Editing a minibinder against an AbiEii/AbiGii family nucleotidyl transferase

A phenylalanine on a surface helix was the most distinctive residue of this binding site, an aromatic ring among largely charged and polar neighbours. It belonged to the target, a nucleotidyl transferase of the AbiEii/AbiGii toxin family, and the binder was a 70-residue miniprotein.

Target sequence: MPDWVRLFRIACAFIHQANAEQPLIDYWTFGGGTAMMLQIDHRESHDIDIFLPDPQLLAFLDPQKRDFKLEVGPTDYEGDGTRFLKLAFEGIGQIDFIVGSSMTTRPTIERIIEGEAVELETIPEIIVKKIYHRGSSIRPRDIFDIAAAAEKHADTIIEALRSYRGEVEGTLAALDKLNPDFVNGAIADLAIKTPYKSIAGTAIERTKTILRAV

Starting binder sequence: MRFRFDRLTDEEFEELAEELAEAAEDEGDYDALERFVAYLEDARGSLFDYFREKHPDQFRKVYYGDDDDQ

Co-folded model of the target and the binder:
């Protein structure tokens, strides 16, 4: 069983149990690198990112405030009470519950994943969220993800980013500051799938190209 | 990568950070430090912040490519 499947089932168990008395969490989306991996199969990704529309929902998912019956319990916890709740599972990965609104015109597609009906974030939505939330502190993994997404989704990503040109400019500035040897070394450490290995060495320039076209 | 970072305690990571920063400065070879910093950013965010604070010159050299005279 892949680690993302274990973590996804645990995340769904959190949500189901939080809803046991009342269906308080009636909308959430599956985003981030693992949601991207399930659509384009570009690299291994195991962490689970769940987006919630309301900061008040985080308290209902907090294992320090409520008891949960889980296959495996978290080994560490970090949260700020308003924007995120991060749960670490030693030897497996992380589940992040993140407060965030949809940012594109078609933010999700409905899928059945491990028996759950899920709003799976689209590639443009995932990329726009990366640029909006983390563009000025873009990481090597994000650079590779954007370059990989651009192979088949460039036009829709460019269109969606036109509402966020300030954040795109900030991301381009960040890319110009990063040490290319550092970035390329970090990307080489990712578990990249065979069809995407040829773009790993050019991910910085590919990402700059798509962002400049915005 | 020459080092496996999986199973280290926070204290062991701090000691390794000191050793790698010193070796990079003494030998002028930043490859191992680059891989370590990348791992910290990806997997150990609090230790990444610790390294940036504790070794700012080596961090800027690795992460941004800045020379020490900046």
């Amino acid at each position: 069983m892949p680690d993302w499947v274990r973590l996804f089932r645990i995340a769904c168990a959190f949500i189901h149990q939080a809803n046991a008395e009342q269906p308080l969490i009636d909308y959430w989306t599956f985003g981030g690198g693992t949601a991207m991996m399930l659509q384009i199969d570009h690299r291994e990704s195991h962490d689970i990112d769940i987006f919630l529309p309301d900061p008040q929902l985080l308290a209902f998912l907090d294992p320090q405030k409520r008891d949960f019956k889980l296959e495996v319990g978290p080994t560490d916890y970090e949260g700020d009470g308003t924007r995120f709740l991060k749960l670490a599972f030693e030897g497996i990965g992380q589940i992040d519950f993140i407060v965030g609104s949809s940012m594109t015109t078609r933010p999700t597609i409905e899928r059945i994943i491990e028996g759950e009906a899920v709003e799976l974030e689209t590639i443009p939505e995932i990329i726009v969220k990366k640029i909006y939330h983390r563009g000025s502190s873009i990481r090597p993994r994000d650079i590779f993800d954007i370059a990989a997404a651009a192979e088949k989704h460039a036009d829709t990503i460019i269109e969606a980013l036109r509402s966020y040109r300030g954040e795109v400019e900030g991301t381009l500035a960040a890319l110009d500051k990063l040490n290319p040897d550092f970035v390329n070394g970090a990307i080489a450490d990712l578990a990249i799938k065979t069809p995407y290995k040829s773009i790993a060495g050019t991910a910085i320039e590919r990402t700059k190209t798509i962002l400049r076209a915005v | 990568m020459r080092f496996r970072f999986d199973r280290l305690t926070d204290e062991e990571f701090e000691e390794l950070a000191e050793e790698l920063a010193e070796a990079a400065e003494d030998e002028g070879d930043y490859d191992a430090l680059e891989r370590f910093v990348a791992y910290l950013e990806d997997a150990r965010g609090s230790l990444f912040d610790y390294f940036r604070e504790k070794h700012p010159d080596q961090f800027r050299k690795v992460y941004y490519g800045d020379d020490d005279d900046q």

All structures and outcomes here came from a structure prediction model rather than from measurement, so real binding may differ.

At the start, binder helix 2 laid Glu34, Val37 and Ala38 against that ring, target Phe182. Its Glu41 rested on target Arg139, while Arg35 and Asp42 formed salt bridges with target Asp189 and Arg141, respectively. From binder helix 4, Val62, Tyr63 and Tyr64 met the target stretch from Lys177 to Phe182. Each step edited the parent, meaning the best binder so far.

1. Glu34 to Leu, Val37 to Ile and Ala38 to Ile together were predicted to bind far more weakly. In the parent, all three positions lay against target Phe182, and Ala38 also met target Ala186. The variant could not be placed with confidence, so its contacts were unknown. Extra bulk at 37 and 38 may have crowded the ring. The parent stayed.

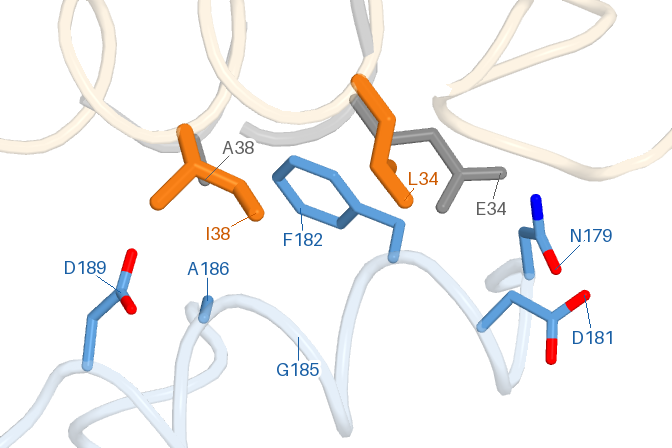
Ala38 to Ile and Glu34 to Leu near target Phe182 and Ala186, with old side chains gray, new ones orange and target residues blue. Here and below, any dashes link polar atoms that lie close in one sampled model; some don't hold up in repeat predictions, and the text doesn't count them.

2. Glu34 to Met, Glu41 to Asp and Tyr63 to Asn came out far behind in the prediction and were dropped. Binder Tyr63 had covered target Leu178 and Phe182 while its backbone hydrogen-bonded to that of target Asn179. No reliable complex emerged. A small polar asparagine would plausibly cover this hydrophobic patch poorly, though the other edits could share the blame.

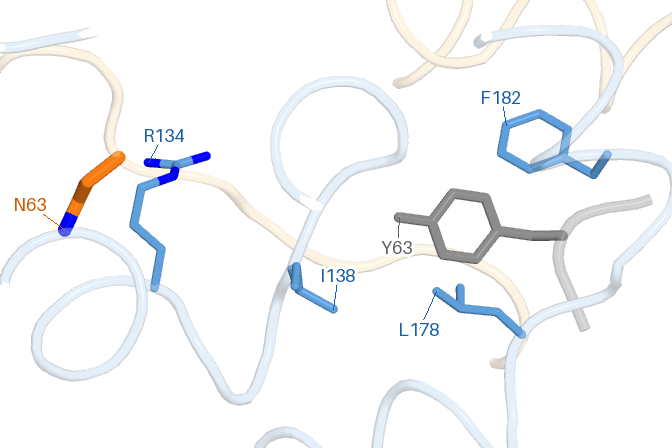
Tyr63 to Asn, overlaid on the parent's pose, beside target Ile138, Leu178 and Phe182.

3. With Glu34 to Gln, Arg35 to Lys, Glu41 to Ile and Tyr64 to Phe, the design was predicted to bind worse. The binder shifted, leaving Gln34 only grazing target Asn179 and Phe182, and Lys35 without the salt bridge to target Asp189. Ile41 still lay on target Arg139, while Phe64 kept target Lys177 but lost Leu178. This general thinning of contact may explain the decline, and none of the edits was kept.

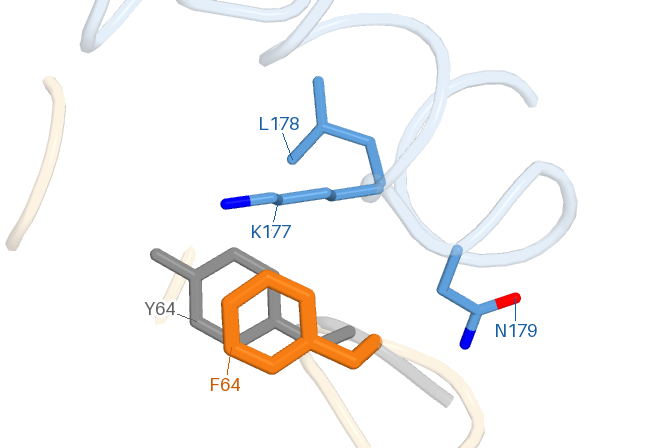
Tyr64 to Phe beside target Lys177, Leu178 and Asn179.

4. Glu41 to Gln, on its own, was predicted to be helpful. Both side chains rested against target Arg139, but the binder settled into a different position, in which its Asp42 no longer formed a salt bridge with target Arg141. Glutamine keeps glutamate's length and drops its charge, hardly an obvious advantage beside an arginine, and the contacts did not explain the gain. Gln41 was carried forward.

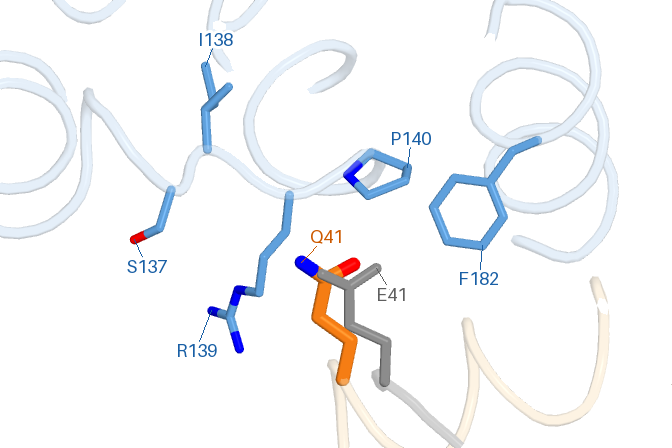
Glu41 to Gln with target Ser137, Arg139 and Pro140.

5. Glu34 to Val, Val62 to Leu and Tyr63 to Leu were far inferior by the score. Binder Val62 and Tyr63 had both touched target Phe182 and made backbone hydrogen bonds with target Asn179. The variant had no dependable placement and was set aside. All the replacements were hydrophobic, which suggested that this patch needed a particular shape as well as a nonpolar partner.

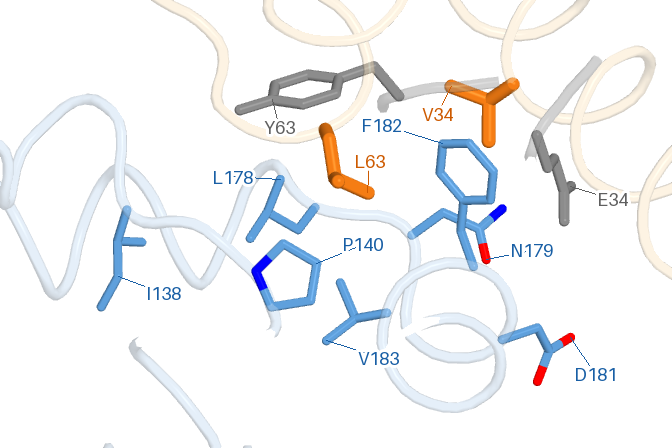
Tyr63 to Leu and Glu34 to Val around target Leu178, Asn179 and Phe182.

6. The combination of Ala38 to Leu, Gln41 to Thr and Tyr63 to Asp was predicted to be very harmful. The parent's Ala38 and Tyr63 had met target Phe182, and its Gln41 target Arg139, but the new arrangement was uncertain. Burying an aspartate against hydrophobic residues is costly and was one possible cause, as was crowding at 38. The parent was retained.

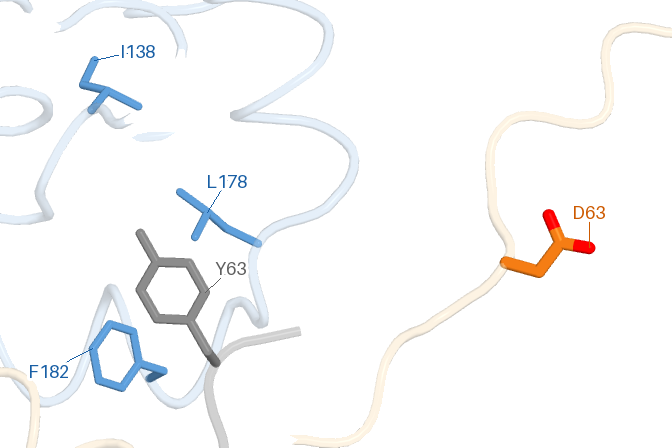
Tyr63 to Asp, superimposed on the parent's pose, with target Ile138, Leu178 and Phe182.

7. Arg35 to Ala, Asp42 to Asn, Ala43 to Met and Tyr64 to Val gave a design predicted to bind much more weakly. It yielded no trustworthy complex and was discarded. Alanine could not preserve the salt bridge from binder Arg35 to target Asp189, and valine offered less surface than Tyr64 had laid on target Lys177. Their separate costs were unknown.

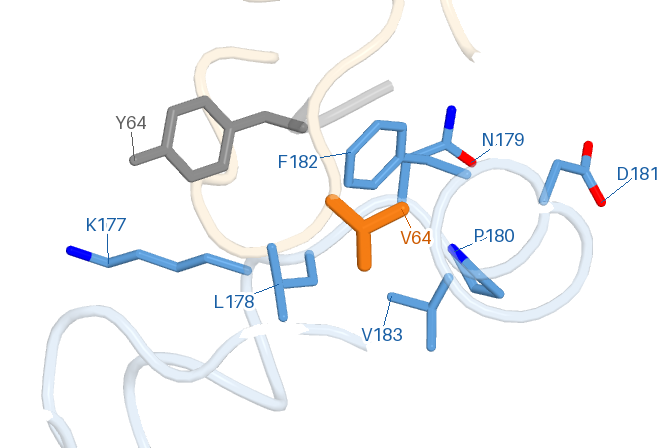
Tyr64 to Val, overlaid on the parent's pose, near target Lys177, Leu178 and Asn179.

8. Next came Arg35 to Lys, Val37 to Met, Lys61 to Asn and Val62 to Phe, which fell far behind the parent in the prediction. Both binder valines had sat against target Phe182, whereas Lys61 had only brushed target Asn179. Larger side chains may not have fitted around the ring, but the modelled complex was too uncertain to show it. The edits were dropped.

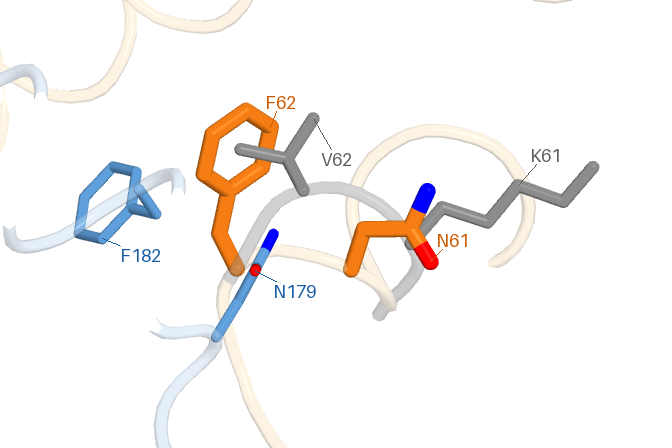
Val62 to Phe and Lys61 to Asn, placed on the parent's pose, with target Asn179 and Phe182.

9. Val37 to Tyr, Ala38 to Ile, Asp42 to Tyr and Gly65 to Gln were predicted to bind much worse. In the parent, Val37 and Ala38 had pressed on target Phe182, while Asp42 and Gly65 made only glancing contacts. Every edit added bulk, so crowding was again a reasonable guess, although no clear binding position emerged. The parent was unchanged.

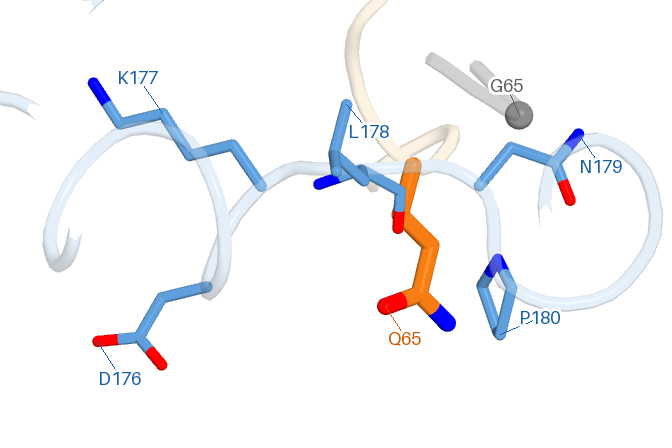
Gly65 to Gln beside the target stretch from Asp176 to Pro180.

10. A variant with Asp6 to Glu, Arg7 to Met, Val62 to Gln and Tyr63 to Ala was greatly inferior by the score. It could not be positioned reliably and was not kept. Binder Asp6 and Arg7 had merely skimmed target Gly91 and Glu90, so reduced hydrophobic cover of target Phe182 from positions 62 and 63 seemed the likelier cause.

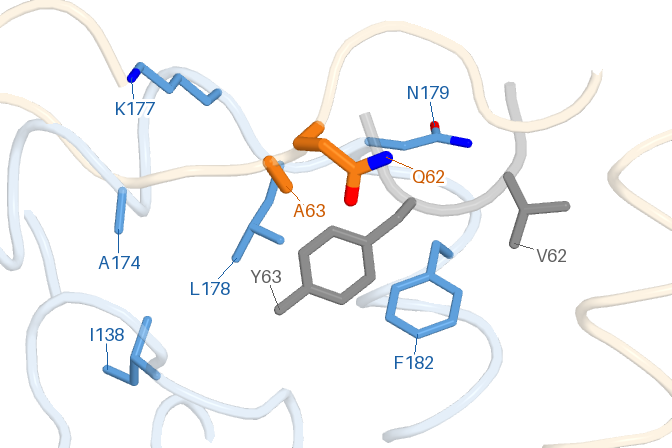
Tyr63 to Ala and Val62 to Gln, overlaid on the parent's pose, near target Leu178, Asn179 and Phe182.

11. Val62 to Trp, Tyr63 to Phe and Tyr64 to Leu were predicted to be strongly harmful. The original residues had fitted along target Lys177, Leu178, Asn179 and Phe182, and their replacements found no convincing fit. The segment stayed hydrophobic, so altered shape, perhaps the large tryptophan, may have been responsible. The parent remained.

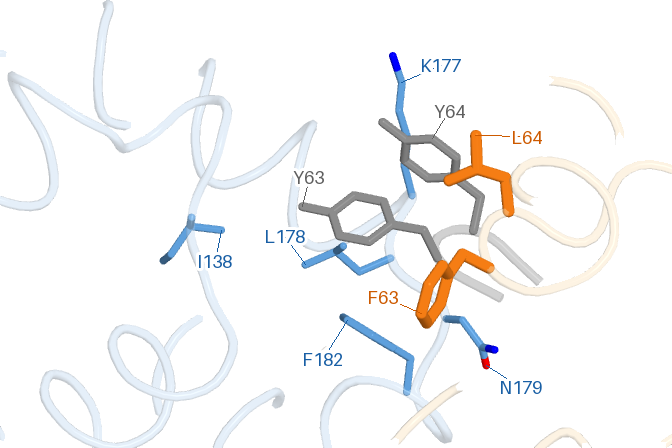
Tyr63 to Phe and Tyr64 to Leu, superimposed on the parent's pose, with target Lys177, Leu178 and Phe182.

12. With Met1 to Ser, Glu34 to Tyr and Ala43 to Tyr, the design was predicted to bind more tightly. Where Glu34 had made only faint contact, Tyr34 lay against target Asp181 and Phe182. Ala43 had scarcely reached target Gln94, but Tyr43 rested on target Asp47 and Gln94 and hydrogen-bonded to target Asp47 and Arg141. Position 1 had no steady contact either way. Elsewhere, binder Asp42 gained a salt bridge to target Arg139, and binder Val62 lost its packing against target Phe182. Tyrosine's broad ring and polar tip probably suited these mixed surfaces, though neither tyrosine was tested alone. All three edits entered the parent.

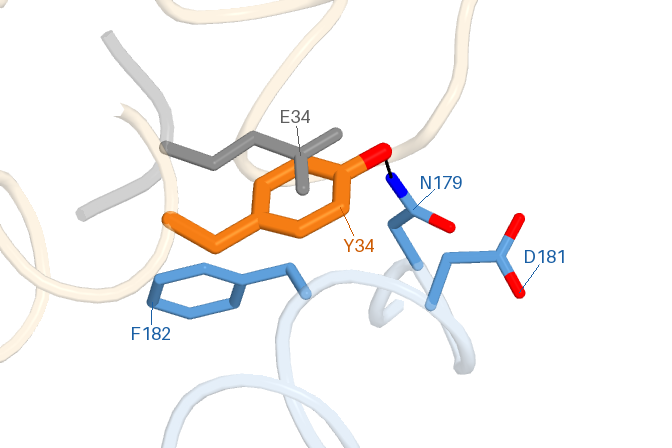
Glu34 to Tyr beside target Asn179, Asp181 and Phe182.

13. Phe3 to Ile, Asp6 to Tyr and Tyr63 to Phe came out behind in the prediction. Ile3 lost the contact with target Ile92, and Tyr6 traded a hydrogen bond to the backbone of target Gly91 for packing along target Phe89, Glu90 and Gly91. Phe63 held on to target Asn179 and Phe182 but not Leu178. Binder Ser46 gained a hydrogen bond to target Glu78, and binder Val62 returned to target Phe182. The losses apparently outweighed these gains, and the parent stayed.

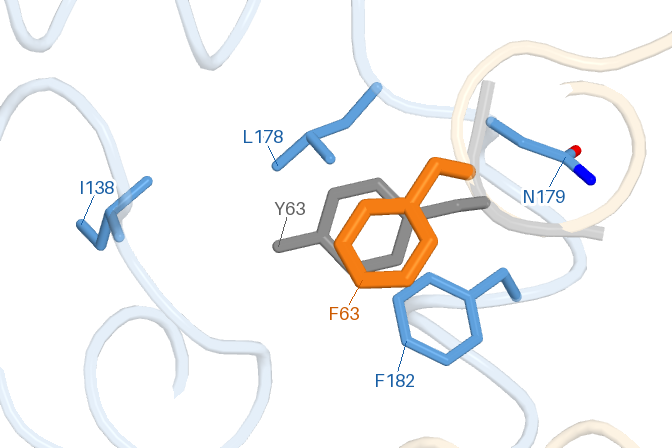
Tyr63 to Phe with target Leu178, Asn179 and Phe182.

14. Ala21 to Val, Arg35 to Leu, Arg44 to Lys and Tyr63 to Met gave a design predicted to bind better. Lys44 formed a salt bridge with target Asp76, where arginine had made no lasting contact. Leu35 still touched target Asp189 without the old salt bridge, and position 21 remained out of steady contact. Flexible Met63 kept the backbone bond to target Asn179 and the contact with target Phe182. It gave up target Leu178, which binder Tyr64 now met. Binder Lys61 also gained a backbone hydrogen bond to target Asn179, and binder Val62 regained target Phe182. The new salt bridge and a closer seating of helix 4 may both have contributed. All four edits were carried forward.

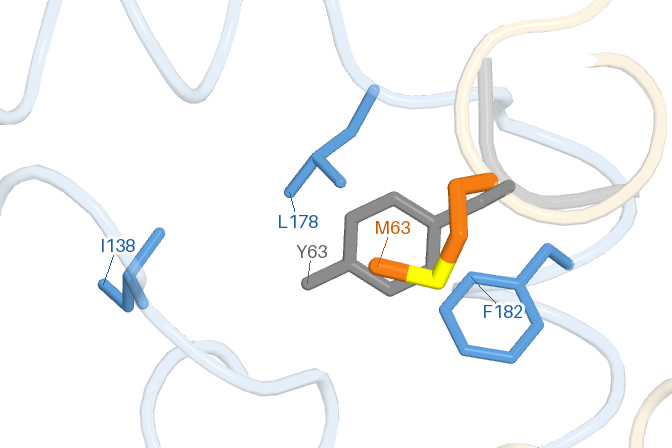
Tyr63 to Met among target Ile138, Leu178 and Phe182.

15. Tyr34 to Trp, Val37 to Tyr, Gln41 to Asp and Met63 to Ile were predicted to bind far worse. The parent's Tyr34 had hydrogen-bonded to target Asn179 and joined Val37 and Met63 around target Phe182, while its Gln41 lay on target Arg139. The variant's placement was unreliable, and it was discarded. Larger rings and a branched isoleucine may have spoiled the fit around the phenylalanine.

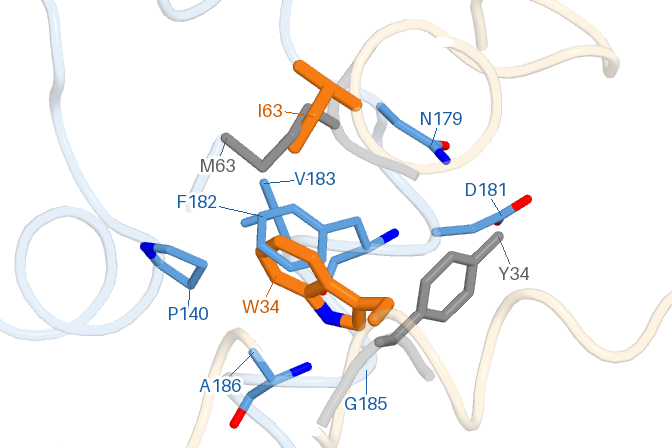
Tyr34 to Trp and Met63 to Ile, overlaid on the parent's pose, near target Asn179, Asp181 and Phe182.

16. The single edit Tyr64 to Arg was predicted to be very harmful. The tyrosine had lain across target Lys177 and Leu178, and with arginine there the model no longer settled on a complex. Replacing an aromatic face with a positive charge beside a lysine probably cost packing and added repulsion. Tyr64 was kept.

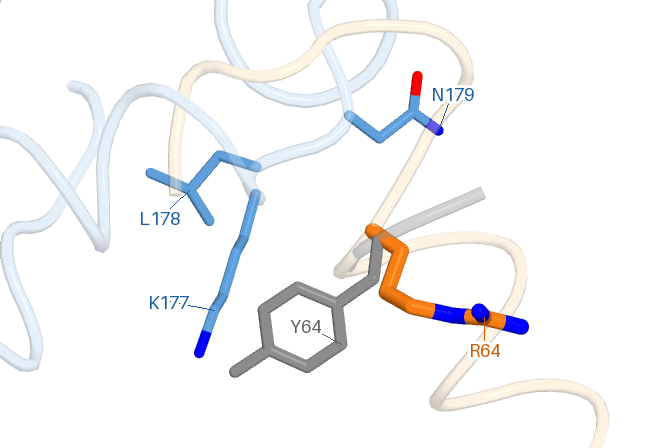
Tyr64 to Arg, placed on the parent's pose, beside target Lys177, Leu178 and Asn179.

The best design overall came from step 14. It had a confidently modelled interface and was predicted to bind far better than the start, from which it differed by Ser1, Val21, Tyr34, Leu35, Gln41, Tyr43, Lys44 and Met63.

Final binder sequence: SRFRFDRLTDEEFEELAEELVEAAEDEGDYDALYLFVAYLQDYKGSLFDYFREKHPDQFRKVMYGDDDDQ

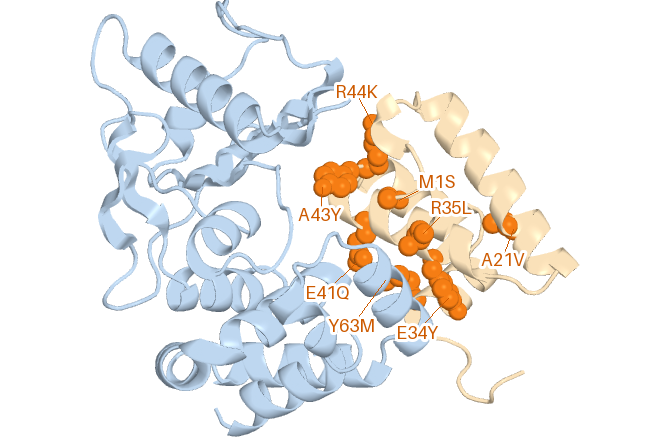
The whole final complex, with the target pale blue, the binder pale orange and side chains that differ from the start as orange spheres.

The predictions favored a close fit around target Phe182, made from binder Tyr34, compact Val37, Ala38 and Val62, and methionine or tyrosine at 63. Alongside it, the backbone of binder residues 61 to 63 hydrogen-bonded to target Asn179, and aromatic Tyr64 covered target Lys177 and Leu178. On the polar side, the favored binder offered neutral Gln41 to target Arg139, acidic Asp42 to target Arg139 and Arg141, Tyr43 to target Asp47, Gln94 and Arg141, and basic Lys44 to target Asp76. The salt bridge to target Asp189 appeared dispensable.

The predictions disfavored designs with larger side chains at binder positions 37, 38 or 62, with small or branched aliphatic residues, asparagine or aspartate at 63, or with Tyr64 replaced. Only the benefit of Gln41 and the harm of Arg64 were isolated by single edits, so the other preferences remained inferences from edits made together.